Student: The target is a hemerythrin-like domain-containing protein from a Rhodospirillaceae bacterium.

Target sequence: MASKIGFVEWQDSFELGYQPLDDSRRFLVESLNDLSRALGDGDYSEGGRLSLRFINAARRHFAREEDILEVIEFPGREDHKAHHGKLITIAKNLEKLCQDHPDPEDVNRGFLELMNMLLDDVIQGDQDFRDYLPRD

Starting minibinder: SNPARVYFEAPGVRVTLLLAAFGKGITEELYKEIEELVRLAEEVKKNPDDEELQRRLAELAERVKAKYGVKIEVDFEDEEEQQ

Co-folded model of the target and the binder:
Amino acid sequence: MASKIGFVEWQDSFELGYQPLDDSRRFLVESLNDLSRALGDGDYSEGGRLSLRFINAARRHFAREEDILEVIEFPGREDHKAHHGKLITIAKNLEKLCQDHPDPEDVNRGFLELMNMLLDDVIQGDQDFRDYLPRD
Amino acid sequence: SNPARVYFEAPGVRVTLLLAAFGKGITEELYKEIEELVRLAEEVKKNPDDEELQRRLAELAERVKAKYGVKIEVDFEDEEEQQ
Repeated sequence: MASKIGFVEWQDSFELGYQPLDDSRRFLVESLNDLSRALGDGDYSEGGRLSLRFINAARRHFAREEDILEVIEFPGREDHKAHHGKLITIAKNLEKLCQDHPDPEDVNRGFLELMNMLLDDVIQGDQDFRDYLPRD
Repeated sequence: SNPARVYFEAPGVRVTLLLAAFGKGITEELYKEIEELVRLAEEVKKNPDDEELQRRLAELAERVKAKYGVKIEVDFEDEEEQQ
């Protein structure tokens, strides 16, 4: 059976209108889709590598975002930080599932959890602070 | 907020979900239904004159839309166009 792991289509409606954050948010979606392709191909060695790449990119993005949220005094900053930590934990679990006798069902479930969290946190949740961001 | 677009592929087939603005993402239950949609769409592509298969695909898509509150698009493409 061909791969059925999902892909996220970047949409203009996702954009916050603040390019430094939107560039890294787009990169995270692209990284997720690259990971999805590798997992769908059953290439779990590559899946593990791309999971780590996603984790590192996500950490850099979250550090930048959290600094900005502090500067602009966004009231929901602590809730966003908590969601960021949860996403990193989910991604680390997926990296681990790609090691040592990967079970495709467990890997797919782990990927689905990561995709859902990225959509909830990075795509939908970031809209909560859009109005606090600097205008260009 | 606008619905997210998530898609699932097989050779010559793409199933796209439009998740509602307040959607919870894709649950394991929904994911299993999407797997069946993709499988059935593959069978429709392989058997384009089989009206029963087409009816079954349409019925499954409608049940999934109704049960999960999502919009579903099924597209048949040449494999060259699926990058």

All structures and binding outcomes here are computed by a model, not measured.

The first round is G25→R, at a binder loop glycine that only grazes target N116. Does it make the binder stick better?

Tutor: No, predicted binding stays roughly where it was. The arginine rests against target N116 and forms a salt bridge with target D120, but these contacts bring no clear benefit, so the starting design remains the baseline.

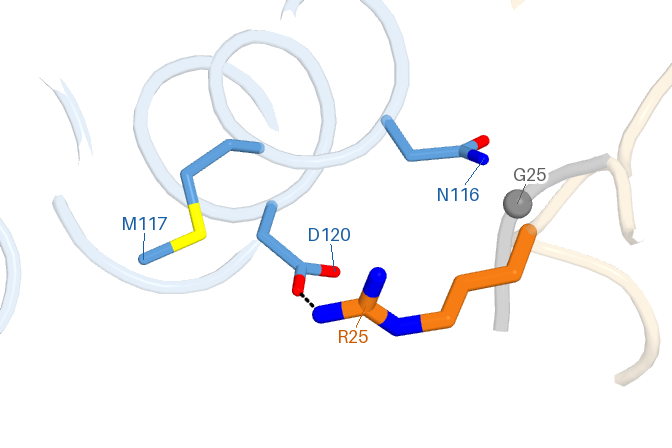
G25→R near target N116, M117 and D120, with the old side chain gray, the new one orange and target residues blue. In every panel, a dashed line is a polar contact in that particular model; the text goes by what most predictions agree on, which may be fewer bonds.

Student: Binder E9, in the first strand, makes a salt bridge with target R37. In what direction, if any, would E9→P move binding?

Tutor: Upward, the model predicts, and this becomes the baseline. The salt bridge goes, but proline packs against target F7, and binder V6 gains contact with target G6. Proline's ring offers a nonpolar surface and restricts the backbone, which may suit this stretch better than a flexible, charged side chain.

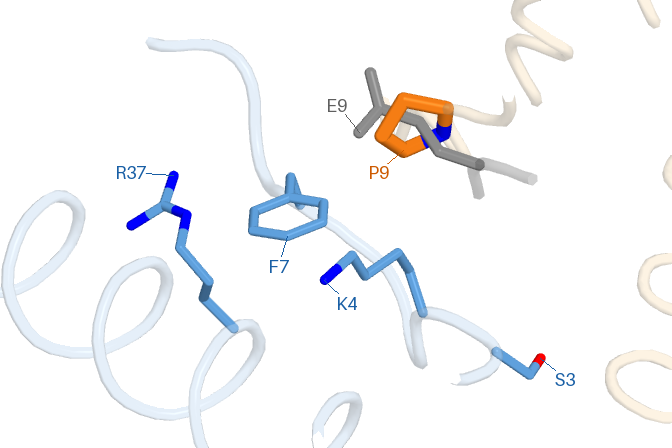
E9→P with target S3, K4, F7 and R37.

Student: Will K32→R let the binder engage more strongly? This lysine, in its first helix, just brushes target E105.

Tutor: No, the prediction is about as strongly. Arginine keeps the positive charge but finds no lasting partner on the target, so K32 stays.

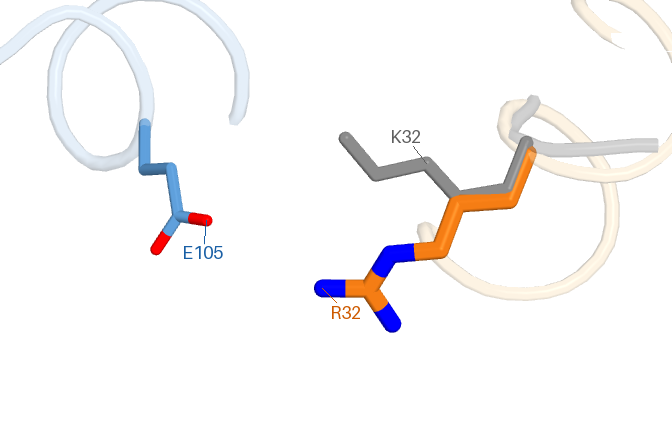
K32→R beside target E105.

Student: Binder K24 sits in a loop without steady target contact. Does the K24→R variant hold on more tightly?

Tutor: Seemingly not; its modelled grip stays similar. Arginine makes no steady contact either, and the baseline is unchanged.

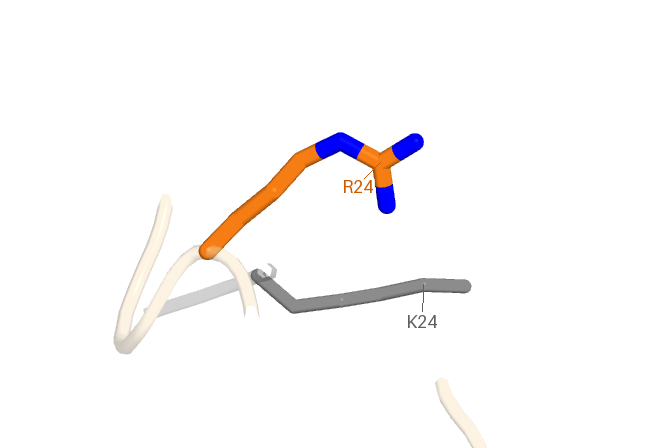
K24→R, with no target residue close enough to draw.

Student: This round combines P9→E, F22→W, K32→R and V70→I. Binder P9 lies against target F7 and K32 grazes target E105, while loop residues F22 and V70 lack stable contacts. Does the set improve binding?

Tutor: No, it makes predicted binding worse and is dropped. W22 packs against target N116, L119, D120 and Q124, with a hydrogen bond to Q124 involving the backbone. However, position 9 loses its packing on target F7, R32 sits near the like-charged target R109, and I70 stays out of contact. Binder P3, V6 and I26 also lose contacts. Undoing the proline is a plausible cause, though the substitutions cannot be separated here.

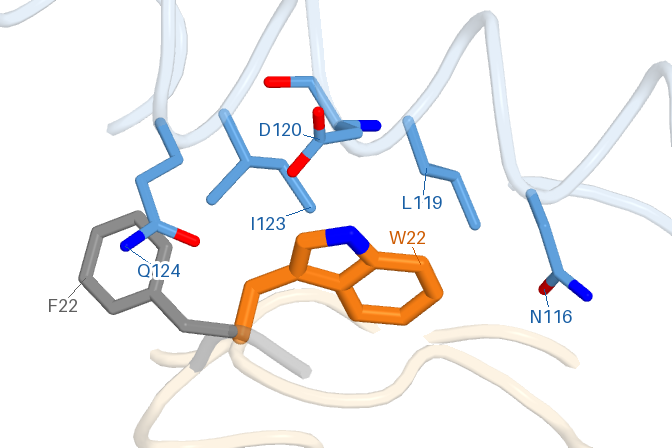
F22→W with target N116, L119, D120, I123 and Q124.

Student: Binder G25 still only skims target N116. Which way would G25→R move binding with P9 present?

Tutor: Neither way; the prediction stays put, and glycine remains. Arginine again leans on target N116, this time without the salt bridge to D120, suggesting that pairing is not dependable.

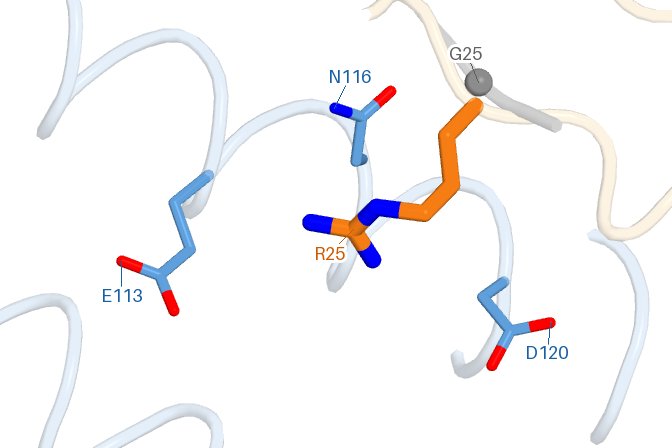
G25→R with target E113, N116 and D120.

Student: Binder Y7, in the first strand, hydrogen-bonds backbone to backbone with target F7 and packs against target F7 and E9. Will Y7→F strengthen engagement?

Tutor: No, it should engage about as strongly, according to the model. Phenylalanine preserves all those contacts, so the backbone and ring probably do the work, with little help from the hydroxyl. The baseline keeps tyrosine.

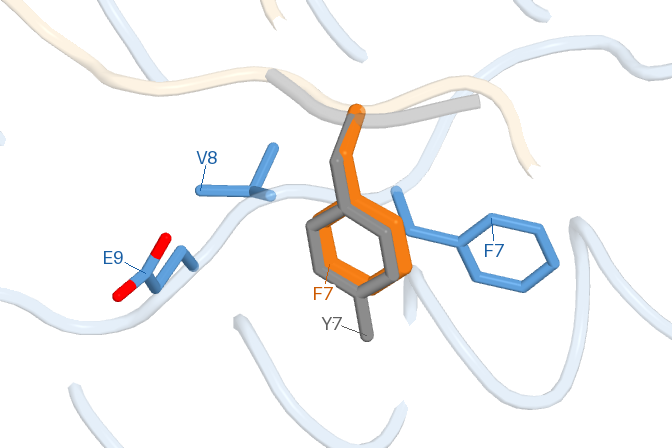
Y7→F with target F7, V8 and E9.

Student: Next come P9→E, A20→P, A21→G and F22→Y. Binder P9 rests on target F7; the others, in the second strand and following loop, have no steady target contact. Does this variant hold tighter?

Tutor: Seemingly not; its predicted grip loosens, and the baseline stands. Binder E9 regains the salt bridge with target R37 and Y22 packs on target Q124, while P20 and G21 make no stable contacts. Both combinations that remove P9 fare worse, consistent with proline being preferable, although the new proline and glycine could also disturb the binder's backbone.

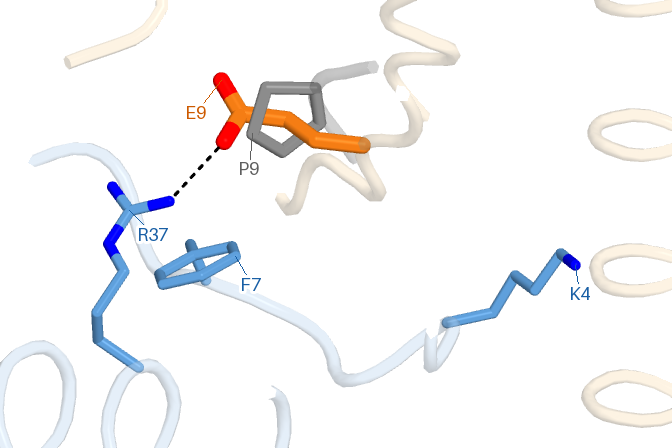
P9→E with target K4, F7 and R37.

Student: Consider N2→H, F8→Y, E28→D and E35→F together. Binder N2 touches target S13, and F8, in the first strand, packs on target I5 and G6. In the first helix, E28 pairs with target R109 near the like-charged E105, and E35 hydrogen-bonds to target S3. Does the binder stick better?

Tutor: No, predicted binding is far worse, so none is kept. H2, Y8 and D28 retain the packing or salt bridge of their predecessors. F35 trades the hydrogen bond for packing on target K4, which binder V38 now touches too. These contacts do not explain so large a drop, and this round cannot single out a cause.

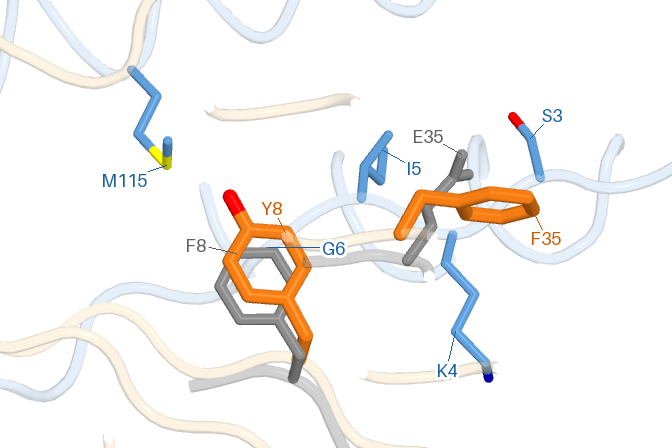
F8→Y and E35→F with target S3, K4, I5, G6 and M115.

Student: In what direction would E35→R alone move binding, given that binder glutamate's hydrogen bond to target S3?

Tutor: No direction, as modelled, and the baseline stays. Arginine only grazes target S3. Losing the bond and reversing the charge cost nothing evident, which suggests this position contributes little.

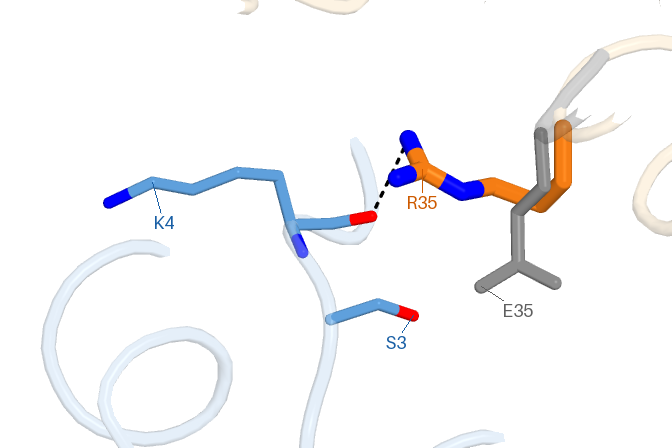
E35→R with target S3 and K4.

Student: Now take P3→S, L18→I, K24→R and E35→Q. Binder P3, in the first strand, has a backbone hydrogen bond to target Q11, and E35 bonds to target S3. L18, in the second strand, and K24 have no steady contact. Will the binder engage more strongly?

Tutor: Yes, more strongly in the prediction, and all four enter the baseline. The contacts do not show why. Binder S3 only brushes target Q11 and F14, Q35 grazes target K4, I18 and R24 make no lasting contact, and N2 leaves target S13. An effect on the binder's own shape is possible. K24→R alone changed little earlier, but the gain belongs to the set.

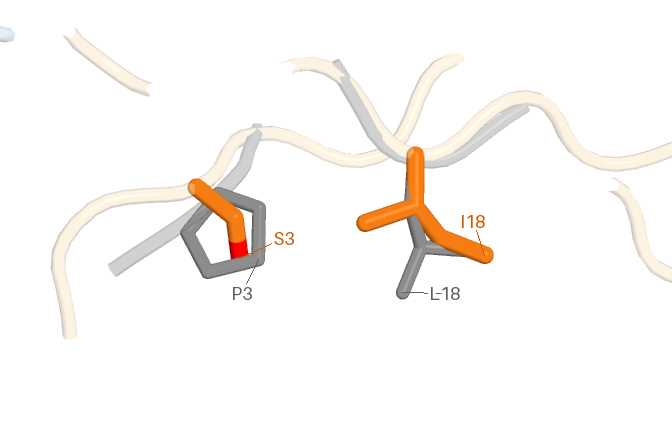
P3→S and L18→I, with no target residue near enough to draw.

Student: Binder R5, in the first strand, pairs backbones with target E9 and forms a salt bridge to it. It also packs on target E9 and Q11, with a backbone hydrogen bond involving Q11. Does R5→L tighten the hold?

Tutor: Seemingly not; the modelled grip loosens, so arginine stays. Leucine keeps the backbone pairing and packing but loses the salt bridge and the bond to target Q11. This polar patch apparently wants more than nonpolar bulk.

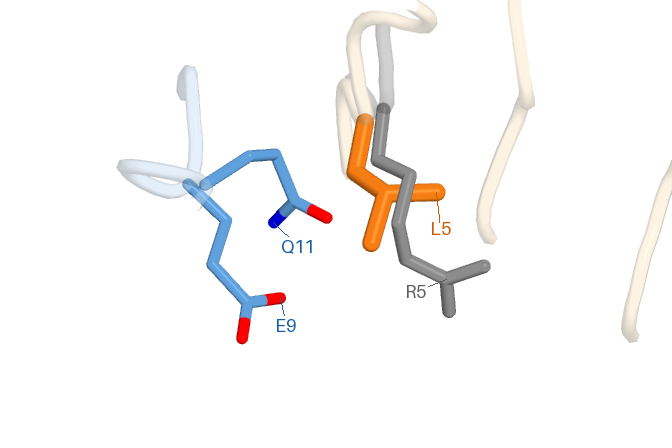
R5→L with target E9 and Q11.

Student: Binder loop residue F22 has no settled contact with the target. Does F22→E make it stick better?

Tutor: No, computed binding stays roughly level, and F22 is retained. Glutamate merely skims target Q124. Tolerance of so different a side chain suggests the interface depends little on this position.

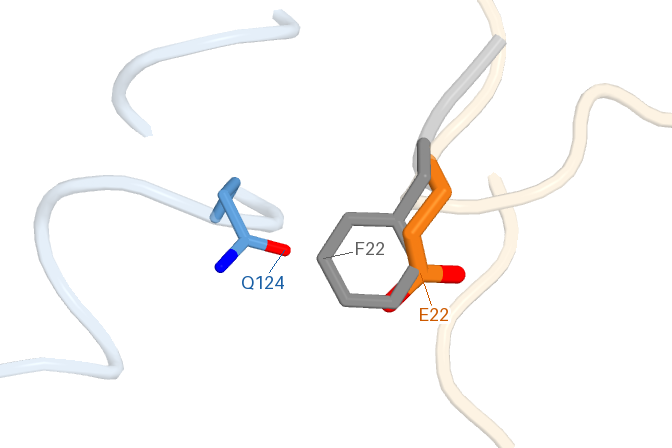
F22→E near target Q124.

Student: Binder F8 lies against target I5 and G6. Which way would F8→Y move binding by itself?

Tutor: Steeply downward in the prediction, so F8 stays. The model cannot place this variant confidently, leaving no reliable contacts to describe. Tyrosine adds only a hydroxyl, so I infer a snug, nonpolar site with no room or bonding partner for it. This could also account for the large drop in the earlier combination containing F8→Y.

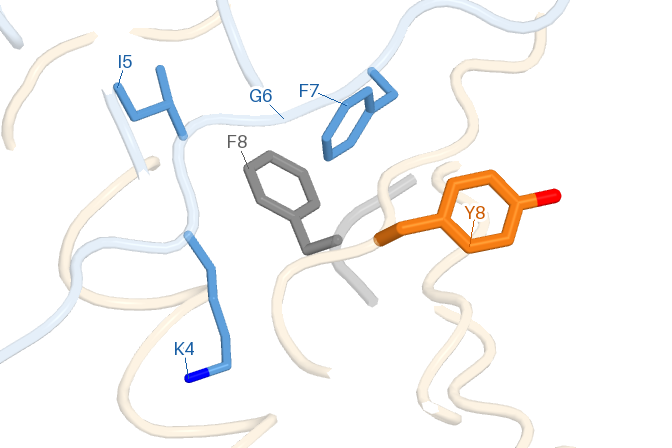
F8→Y, laid onto the earlier design's pose, with target K4, I5, G6 and F7.

Student: In the current baseline, binder K32 has no steady target contact. Will K32→R strengthen engagement here?

Tutor: No, expected strength is about the same, and lysine stays. Arginine now forms a salt bridge with target E105, but exposed charge pairs compete with water, which may be why it adds so little.

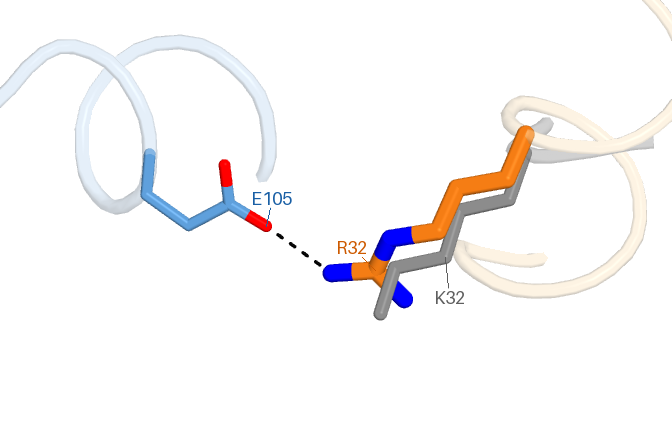
K32→R with target E105.

Student: Binder V64, in the second helix, makes no regular contact with the target. Does the V64→I variant hold on more tightly?

Tutor: Seemingly not; its predicted grip is similar. The slightly larger isoleucine does not engage the target either, and it is not adopted.

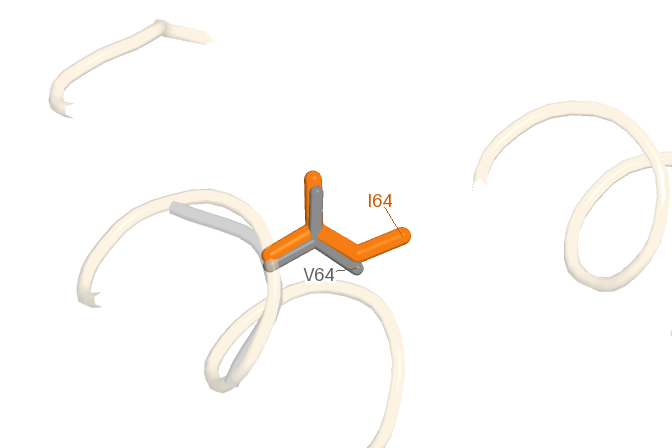
V64→I, with no target residue close enough to draw.

Student: This round has S3→D, L19→G, A21→R and Q35→E. Each old binder residue touches the target only lightly: S3 at Q11 and F14, L19 in the second strand at L119, A21 at Q124, and Q35 at K4. Does binding improve?

Tutor: No, it is predicted to be far worse, and the baseline holds. D3, R21 and E35 keep those faint contacts, G19 loses its own, and binder F22 now packs on target L119. Such small shifts hardly explain the result. Glycine may destabilize the strand by removing a hydrophobic side chain and freeing the backbone, but no variant tests that alone.

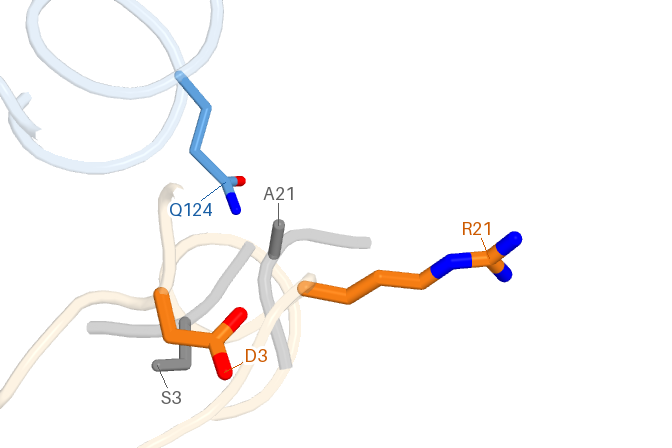
S3→D and A21→R, with target Q124.

Student: Binder E51, in the second helix, has no stable target contact. In what direction would E51→K move binding?

Tutor: None; predicted binding stays put, and the substitution is left out. Lysine finds no target partner, and a new contact between binder N2 and target I123 brings no evident gain.

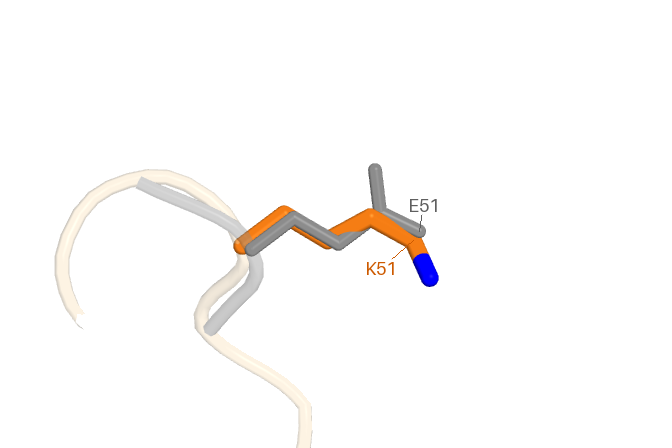
E51→K, with no target residue near enough to draw.

Student: Which design comes out best overall?

Tutor: The one carrying P3→S, E9→P, L18→I, K24→R and E35→Q. It is predicted to bind far better than the start, with a confidently modelled interface.

Final sequence: SNSARVYFPAPGVRVTLILAAFGRGITEELYKEIQELVRLAEEVKKNPDDEELQRRLAELAERVKAKYGVKIEVDFEDEEEQQ

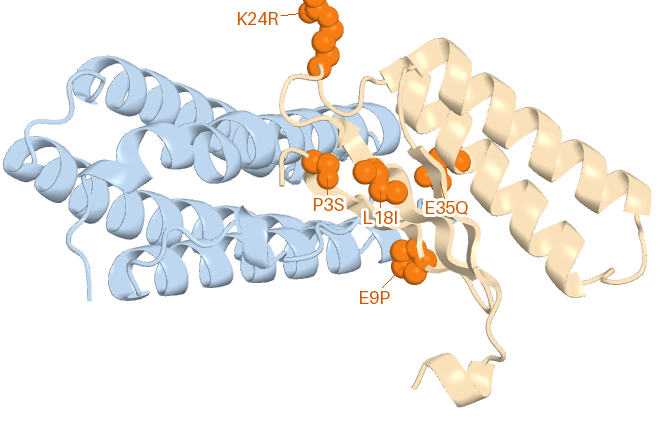
The final complex, with the target pale blue, the binder pale orange and side chains differing from the start as orange spheres.

Student: What does this target want from a binder?

Tutor: The predictions favor a strand running along the target's N-terminal loop, pairing backbones with target F7 and E9. On that binder strand, they favor arginine at 5 for target E9 and Q11, an aromatic ring at 7, phenylalanine at 8 against target I5 and G6, and proline at 9 against target F7.

The modelled interface also uses nonpolar packing from binder V6 on target G6 and M115, I26 on target L112 and M115, and Y31 on target I5 and L112. Binder I26 has a backbone hydrogen bond with target N116, and acidic E28 pairs with target R109. None of these four is varied alone, so their preferences are less certain.

Above all, the predictions argue against tyrosine at binder position 8, and also against leucine at 5 or a return to glutamate at 9. Extra salt bridges from binder positions 25 and 32 bring no clear predicted gain.